The target is a DUF4145 domain-containing protein from Actinomycetes.

Target sequence: MTWRPSHTETHRYPNVPEHIAEAATEAYECHSCEHYRGAIMLARAVIEATAKDNSITTGTLFNKIEKMATSGLIRTVIKDAAHGVRELGNEMAHGDFVDPITPEESELVIHLMGEILNDVYQSPAVISQAQQAAQARQAQGGQQ

Starting minibinder sequence: SVAERSRRRLLRIYRSIAELMPKDYRAALRRAGGDPRALRRAEEERRSVQRFMAFVWRLIERGA

Backbone model:
Amino acid sequence: MTWRPSHTETHRYPNVPEHIAEAATEAYECHSCEHYRGAIMLARAVIEATAKDNSITTGTLFNKIEKMATSGLIRTVIKDAAHGVRELGNEMAHGDFVDPITPEESELVIHLMGEILNDVYQSPAVISQAQQAAQARQAQGGQQ
Amino acid sequence: SVAERSRRRLLRIYRSIAELMPKDYRAALRRAGGDPRALRRAEEERRSVQRFMAFVWRLIERGA
């Protein structure tokens, strides 16, 4: 039994590129340690890195979120919610720290980061794995 | 107050999704053109949006 030295709640992001998954895990851990500004800044960085990994490298974050949606990488509801998160992050990024970040706002941001990673990486990977399994069964003597 | 400002931010997100959801759903139905698989996907997305809205609402209630 390991002692719990500064035990932070953590979360893994399977099927996500390693450098992006590590940053997302750090964002989650920041949130669990009540480091909400850090969590939001890291979550925003994760969204930027996700866009870059999918060849969306130019424009504002607004433009990148829109292009991810029009490219079919994220669902429409996720795009709309991501703009709400973008606006919250913009308030932080402009150096105006007068408005405190609440735990609920941080939790929403972490959840939306997870939904984006799910849409872009995790859901497609599960679908691909199911298709490969079906093809293997077809190769044994059947079709479909 | 901080709590009231936070609640207003979360409410704006909630209302924005609620406003857009019917339009997105109707567009998905038109694209489906009667195809059963596409209709099922449209319904699954509608349910996903409702679950997300419920999640945001719980955050609003908890922060009250």

All structures and binding effects here are computed predictions, not laboratory findings.

## Design 1

Q: In the starting design, our first baseline, binder Ile13 rests against target Gly84. Does I13K help or hurt?

A: It hurts predicted binding, and the model cannot place the binder reliably. Glycine leaves the target's helix backbone exposed, a surface that probably suits a compact nonpolar side chain better than a charged one.

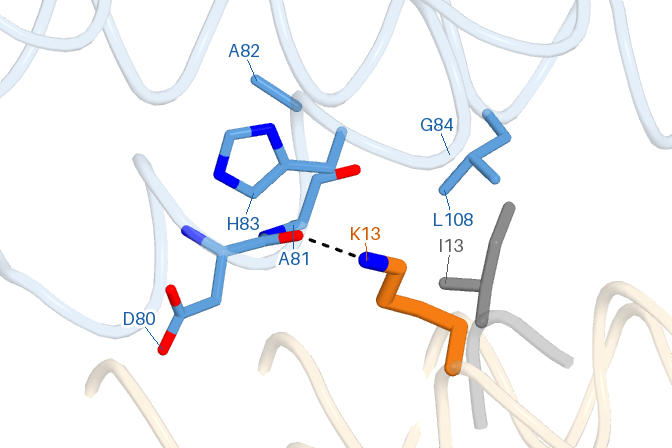
I13K near target Asp80, Ala81, Gly84 and Leu108, with the old side chain gray, the new one orange and target residues blue. Dashes in these pictures mark polar contacts in a single prediction; some don't hold up in repeat predictions, and the text doesn't count them.

## Design 2

Q: Binder Val49 touches target Val77, and binder Phe55 lies against target Glu107, Leu108 and His111. True or false: V49Y/F55P changes binding very little.

A: False; predicted binding deteriorates, and the pose is uncertain. Proline removes an aromatic contact and tends to break helices, making it a suspect, though neither edit is tested alone.

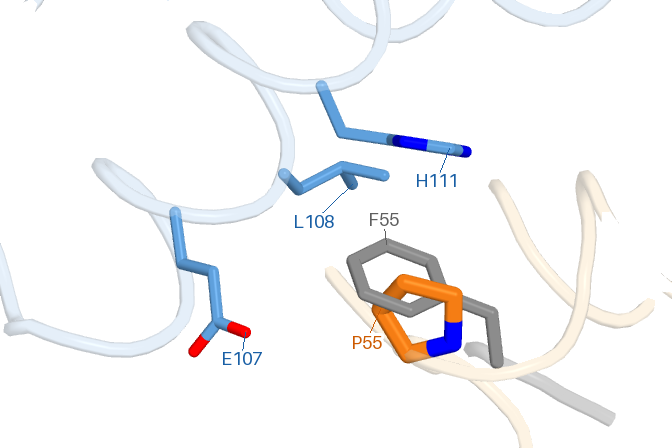
F55P beside target Glu107, Leu108 and His111.

## Design 3

Q: Binder Gly63 only grazes target Glu104. Following G63L, how does the binder compare with the baseline?

A: It is predicted to bind far better and becomes the baseline. Leu63 nestles against target Thr102 and Glu104, and binder Arg62 now leans on Glu104 too. Leucine probably covers unused surface while steadying the end of the binder's second helix.

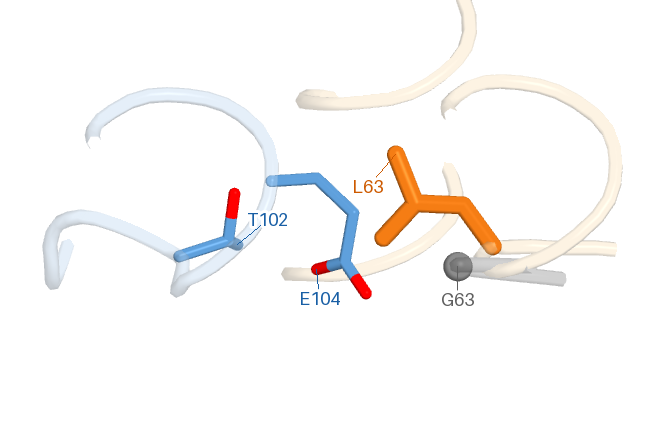
G63L beside target Thr102 and Glu104.

## Design 4

Q: Binder Ile13 sits against target Gly84. True or false: I13W would cost some binding.

A: True, the model predicts a loss. Trp13 keeps the Gly84 contact and also reaches target Leu108, but may be too bulky where the helices approach closely. The baseline keeps isoleucine.

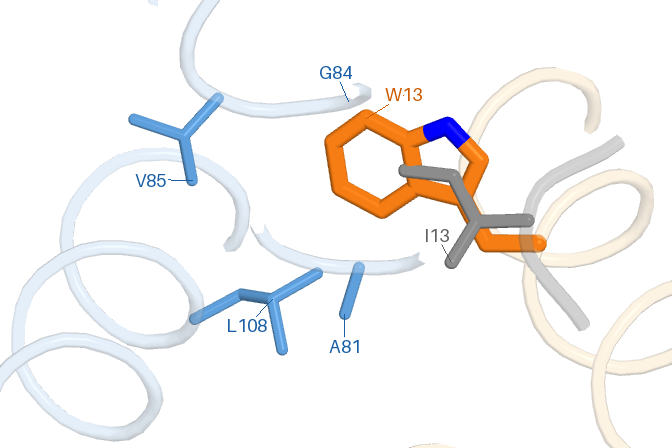
I13W among target Ala81, Gly84, Val85 and Leu108.

## Design 5

Q: Binder Arg9 touches target Leu88 and forms salt bridges with Glu91 and Glu105. Binder Leu59 meets target Glu104, Glu107 and Leu108. Does R9I/L59A raise, lower or preserve binding?

A: It lowers predicted binding, and the pose shifts. Ile9 meets target Gly84 and Glu87 instead, while Ala59 reaches only Glu104. Binder Arg5 and Arg12 find new salt bridges, which apparently cannot repay the lost charge pairing and packing.

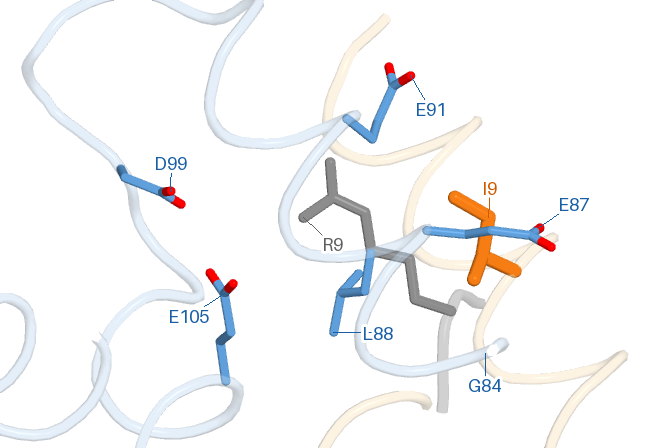
R9I near target Gly84, Glu87, Leu88, Glu91 and Glu105.

## Design 6

Q: Binder Glu45 lies against target Arg75. Does E45R help or hurt?

A: It hurts badly in the prediction. Arg45 still touches Arg75, but now positive faces positive. Binder Ser48 loses its hydrogen bond to Arg75, and binder Asp24 leaves target Thr76. Repulsion probably unsettles this edge of the interface.

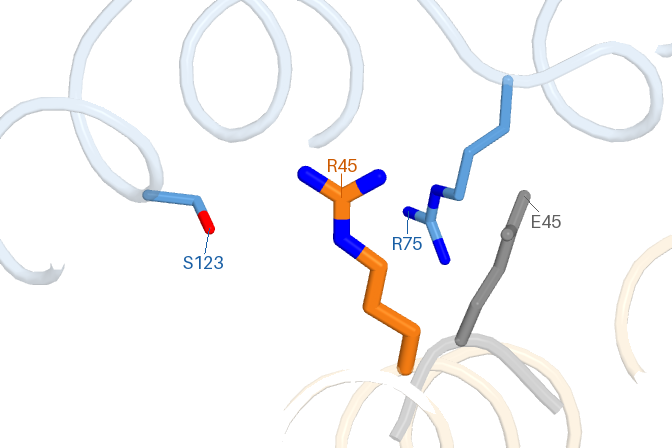
E45R with target Arg75 and Ser123.

## Design 7

Q: Binder Arg9 pairs with target Glu91 and Glu105 and touches Leu88, while binder Arg37 has no stable contact. True or false: R9V/R37Q changes binding very little.

A: False; predicted binding deteriorates sharply. Val9 just brushes target Leu88 and Glu91, and Gln37 stays clear of the target. Together with design 5, this suggests the acidic patch needs a long, positive side chain.

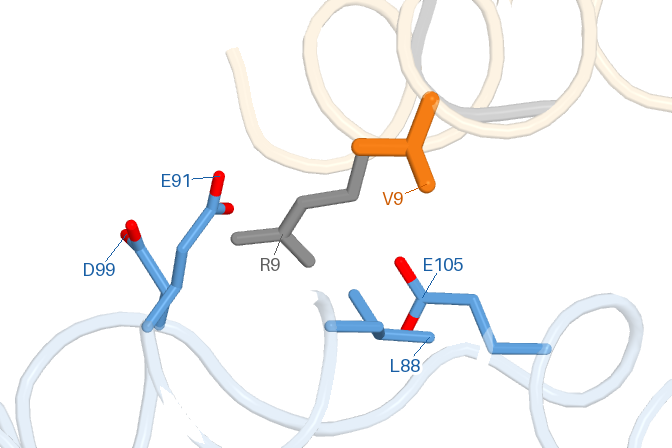
R9V facing target Leu88, Glu91, Asp99 and Glu105.

## Design 8

Q: Binder Arg37 makes no lasting contact, and binder Phe55 touches target Glu107, Leu108 and His111. How does R37E/F55Y compare with the baseline?

A: It is predicted to bind worse. Tyr55 gains a hydrogen bond to Glu107 and keeps His111 but loses Leu108, while Glu37 has no steady partner. Trading nonpolar contact for an exposed hydrogen bond may be a poor bargain, though the edits are not separated.

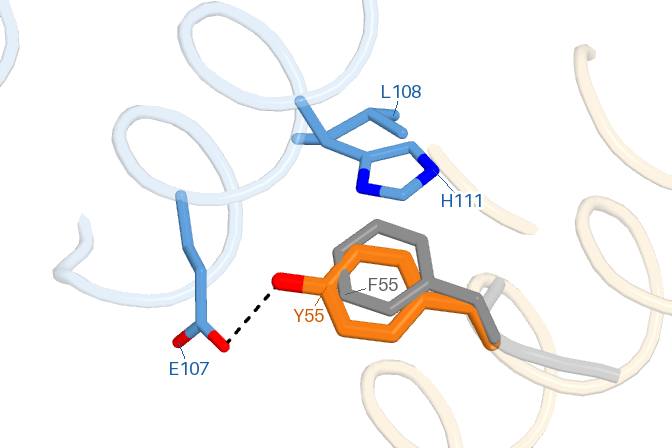
F55Y beside target Glu107, Leu108 and His111.

## Design 9

Q: Binder Ser6 hydrogen-bonds to target Thr102 and Glu105, and binder Asp24 touches target Thr76. True or false: S6D/D24W would cost some binding.

A: True, and the predicted loss is large, leaving no trustworthy pose. Aspartate could be repelled by Glu105, and the bulk of Trp24 may also contribute.

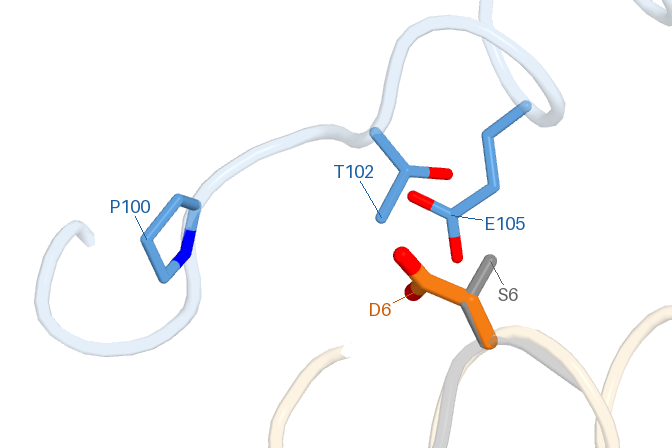
S6D, overlaid on the earlier pose, near target Pro100, Thr102 and Glu105.

## Design 10

Q: Binder Leu20 touches target Asp80, and binder Leu59 touches target Glu104, Glu107 and Leu108. Does L20M/L59R raise, lower or preserve binding?

A: It lowers predicted binding. Met20 adds contact with target His83, and Arg59 forms a salt bridge with Glu107 but gives up Leu108. Despite the acidic neighbours, nonpolar packing may matter more at position 59.

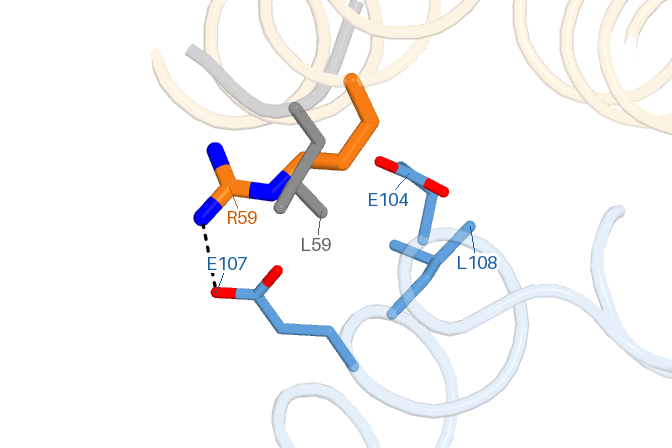
L59R beside target Glu104, Glu107 and Leu108.

## Design 11

Q: Binder Met21 has no stable contact, while binder Leu59 lies against target Glu104, Glu107 and Leu108. Does M21Y/L59K help or hurt?

A: It hurts greatly in the model, which finds no dependable placement. This fits a preference for leucine at position 59, but Tyr21 could share the blame.

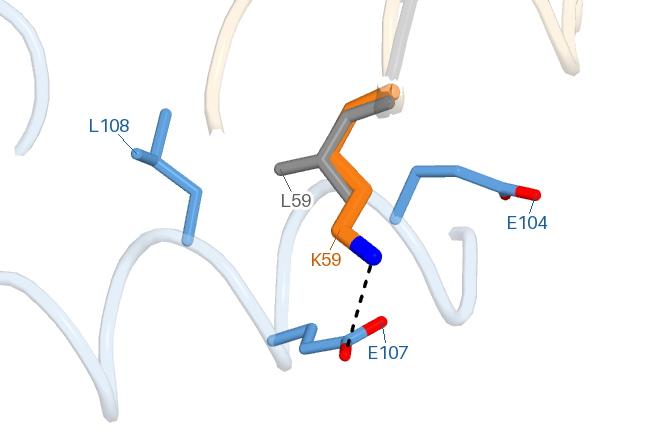
L59K near target Glu104, Glu107 and Leu108.

## Design 12

Q: Binder Arg5 forms a salt bridge with target Asp99, and binder Ser6 hydrogen-bonds to target Thr102 and Glu105. True or false: R5Y/S6Y changes binding very little.

A: False; predicted binding falls steeply, and the pose is unresolved. The edits remove a positive charge and probably crowd a spot that fits a small serine.

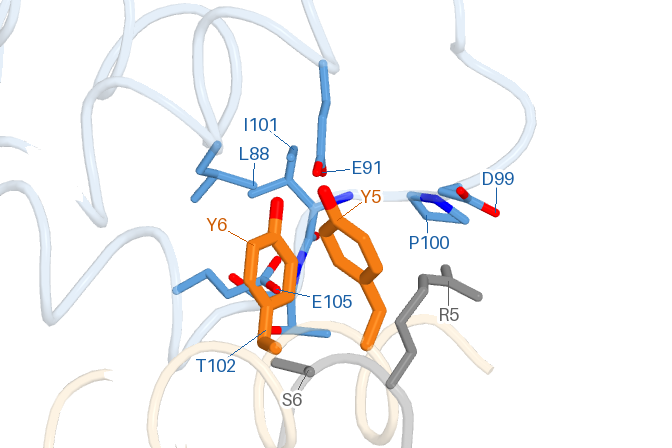
R5Y/S6Y, overlaid on the earlier pose, near target Asp99, Pro100, Thr102 and Glu105.

## Design 13

Q: Binder Asp24 touches target Thr76, and binder Arg62 forms salt bridges with target Glu104 and Glu107. Following D24Y/R62K, how does the binder compare with the baseline?

A: It is expected to bind far worse, with no reliable pose. Lysine keeps the charge but may not span both glutamates as arginine's broad tip does. Tyr24 could equally be responsible.

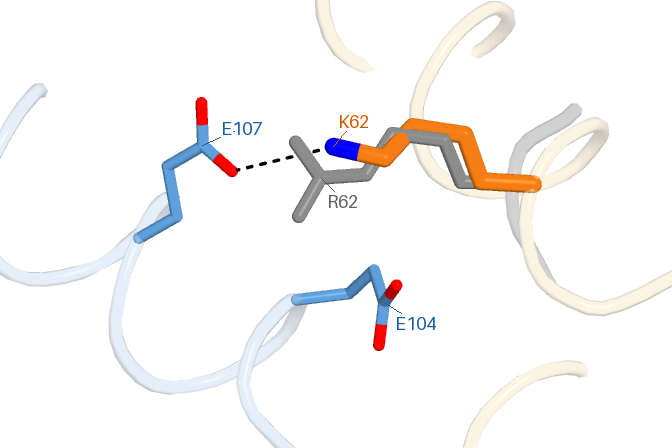
R62K near target Glu104 and Glu107.

## Design 14

Q: Binder Arg5 pairs with target Asp99, and binder Leu20 rests on target Asp80. True or false: R5W/L20W would cost some binding.

A: True, much of the predicted binding is lost. Trp5 scarcely reaches Asp99, while Trp20 still meets Asp80. The missing salt bridge is a plausible cause, although added bulk may matter too.

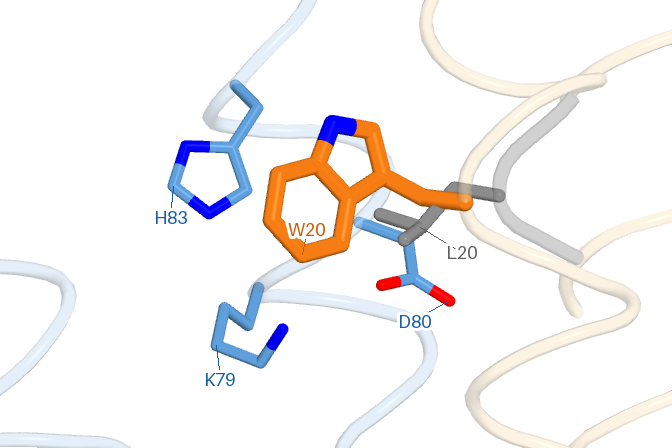
L20W, with the old binder overlaid on the new pose, near target Lys79, Asp80 and His83.

## Design 15

Q: Binder Arg37 has no steady partner, and binder Val56 only skims target Leu108. Does R37E/V56L raise, lower or preserve binding?

A: It raises predicted binding, and both edits enter the baseline. Leu56 settles against Leu108, though binder Phe52 loses that contact and binder Asp24 leaves target Thr76. Leucine's longer reach is a likely reason, but an indirect effect of Glu37, still clear of the target, cannot be excluded.

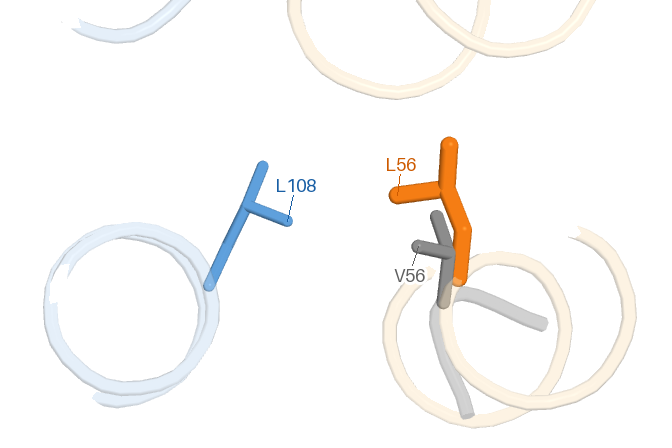
V56L beside target Leu108.

## Design 16

Q: Binder Leu10 lightly brushes target Glu104, Glu105 and Leu108, and binder Asp24 sits near the like-charged target Asp80. Does L10Q/D24Q help or hurt?

A: It hurts predicted binding severely, and the binder's placement is uncertain. The old contacts do not explain this well. Leu10 may support the binder's own fold, or Asp24 may matter more than it appears to.

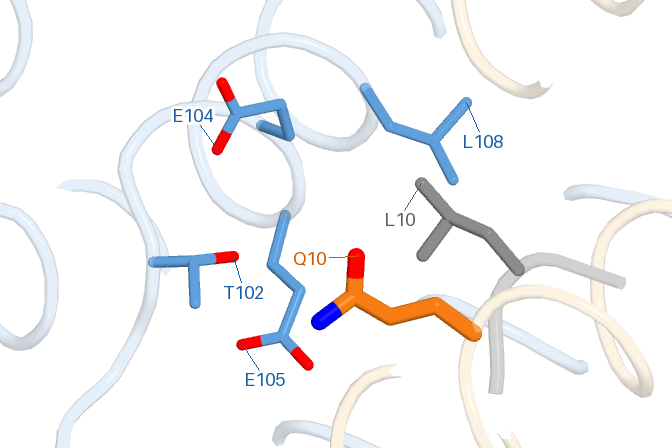
L10Q, overlaid on the earlier pose, near target Thr102, Glu104, Glu105 and Leu108.

## Design 17

Q: Binder Ser16 makes no lasting contact, and binder Val49 touches target Val77. True or false: S16A/V49F changes binding very little.

A: True, according to the model, so the baseline stays. Phe49 keeps the Val77 contact, and Ala16 has no steady partner. Binder Ile17 gains contact with target Asp80, while binder Arg51 nears the like-charged target Arg75, changes that may offset each other.

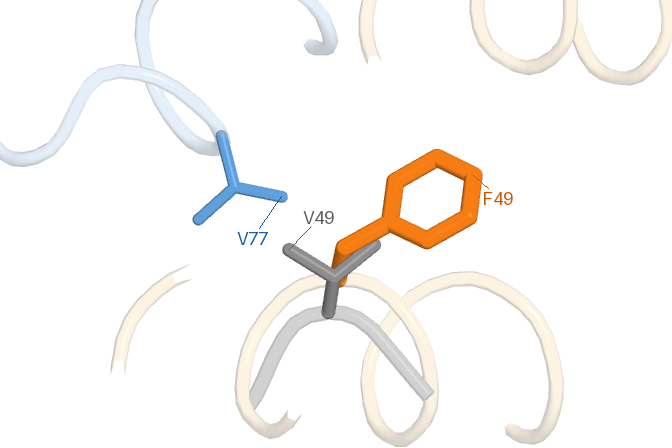
V49F beside target Val77.

## Design 18

Q: Binder Met21 has no stable contact, and binder Val49 touches target Val77. How does M21F/V49F compare with the baseline?

A: It is predicted to bind better and becomes the baseline. Phe49 lies on Val77, and Phe21 just grazes target Asp80. The binder's Ile17 and Arg51 change as in design 17, and its Asp24 regains target Thr76. That comparison points toward Phe21, perhaps working with Phe49, though so light a contact hardly explains the gain.

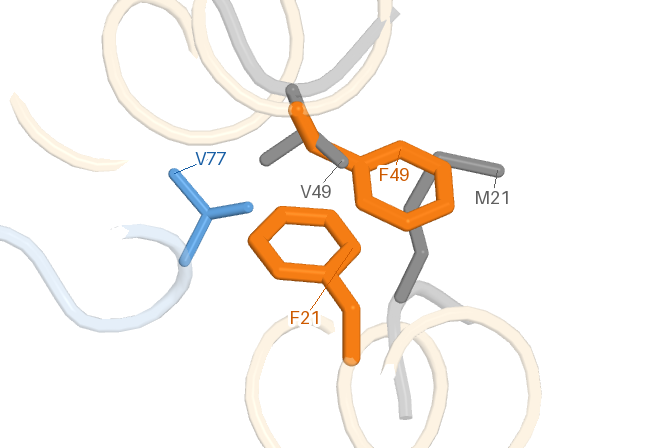
M21F/V49F with target Val77.

## What this target wants

Design 18 is the best overall, carrying M21F/R37E/V49F/V56L/G63L. It has a confidently modelled interface and is predicted to bind far better than the start.

Final sequence: SVAERSRRRLLRIYRSIAELFPKDYRAALRRAGGDPEALRRAEEERRSFQRFMAFLWRLIERLA

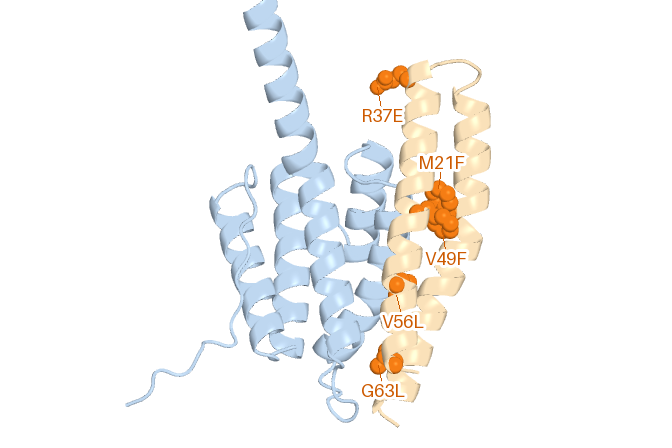
The final complex, with the target pale blue, the binder pale orange and side chains changed from the start as orange spheres.

On the binder's first helix, the predictions favor arginines at 5 and 9 for the target's acidic Glu91, Asp99 and Glu105, and a small hydrogen-bonding serine at 6 for Thr102 and Glu105. Medium-sized nonpolar side chains at 13, 17 and 20 suit target Gly84, Ala81 and Asp80.

On the second helix, they favor phenylalanines at 52 and 55 and leucines at 56 and 59 over the target surface running from Val77 to Leu108 and His111. Leucine at 63, against target Thr102 and Glu104, gives the clearest single gain. Arginine at 62 suits target Glu104 and Glu107, and glutamate at 45 suits target Arg75. Phenylalanines at 21 and 49 are favored as a pair.

The predictions argue against arginine facing target Arg75, and against lysine or tryptophan at binder position 13. Less certainly, because these edits come in pairs, they discourage proline within a helix, replacing binder Leu10, Asp24 or the salt-bridging arginines, putting bulk or negative charge at 6, and trading contact with target Leu108 for polar interactions.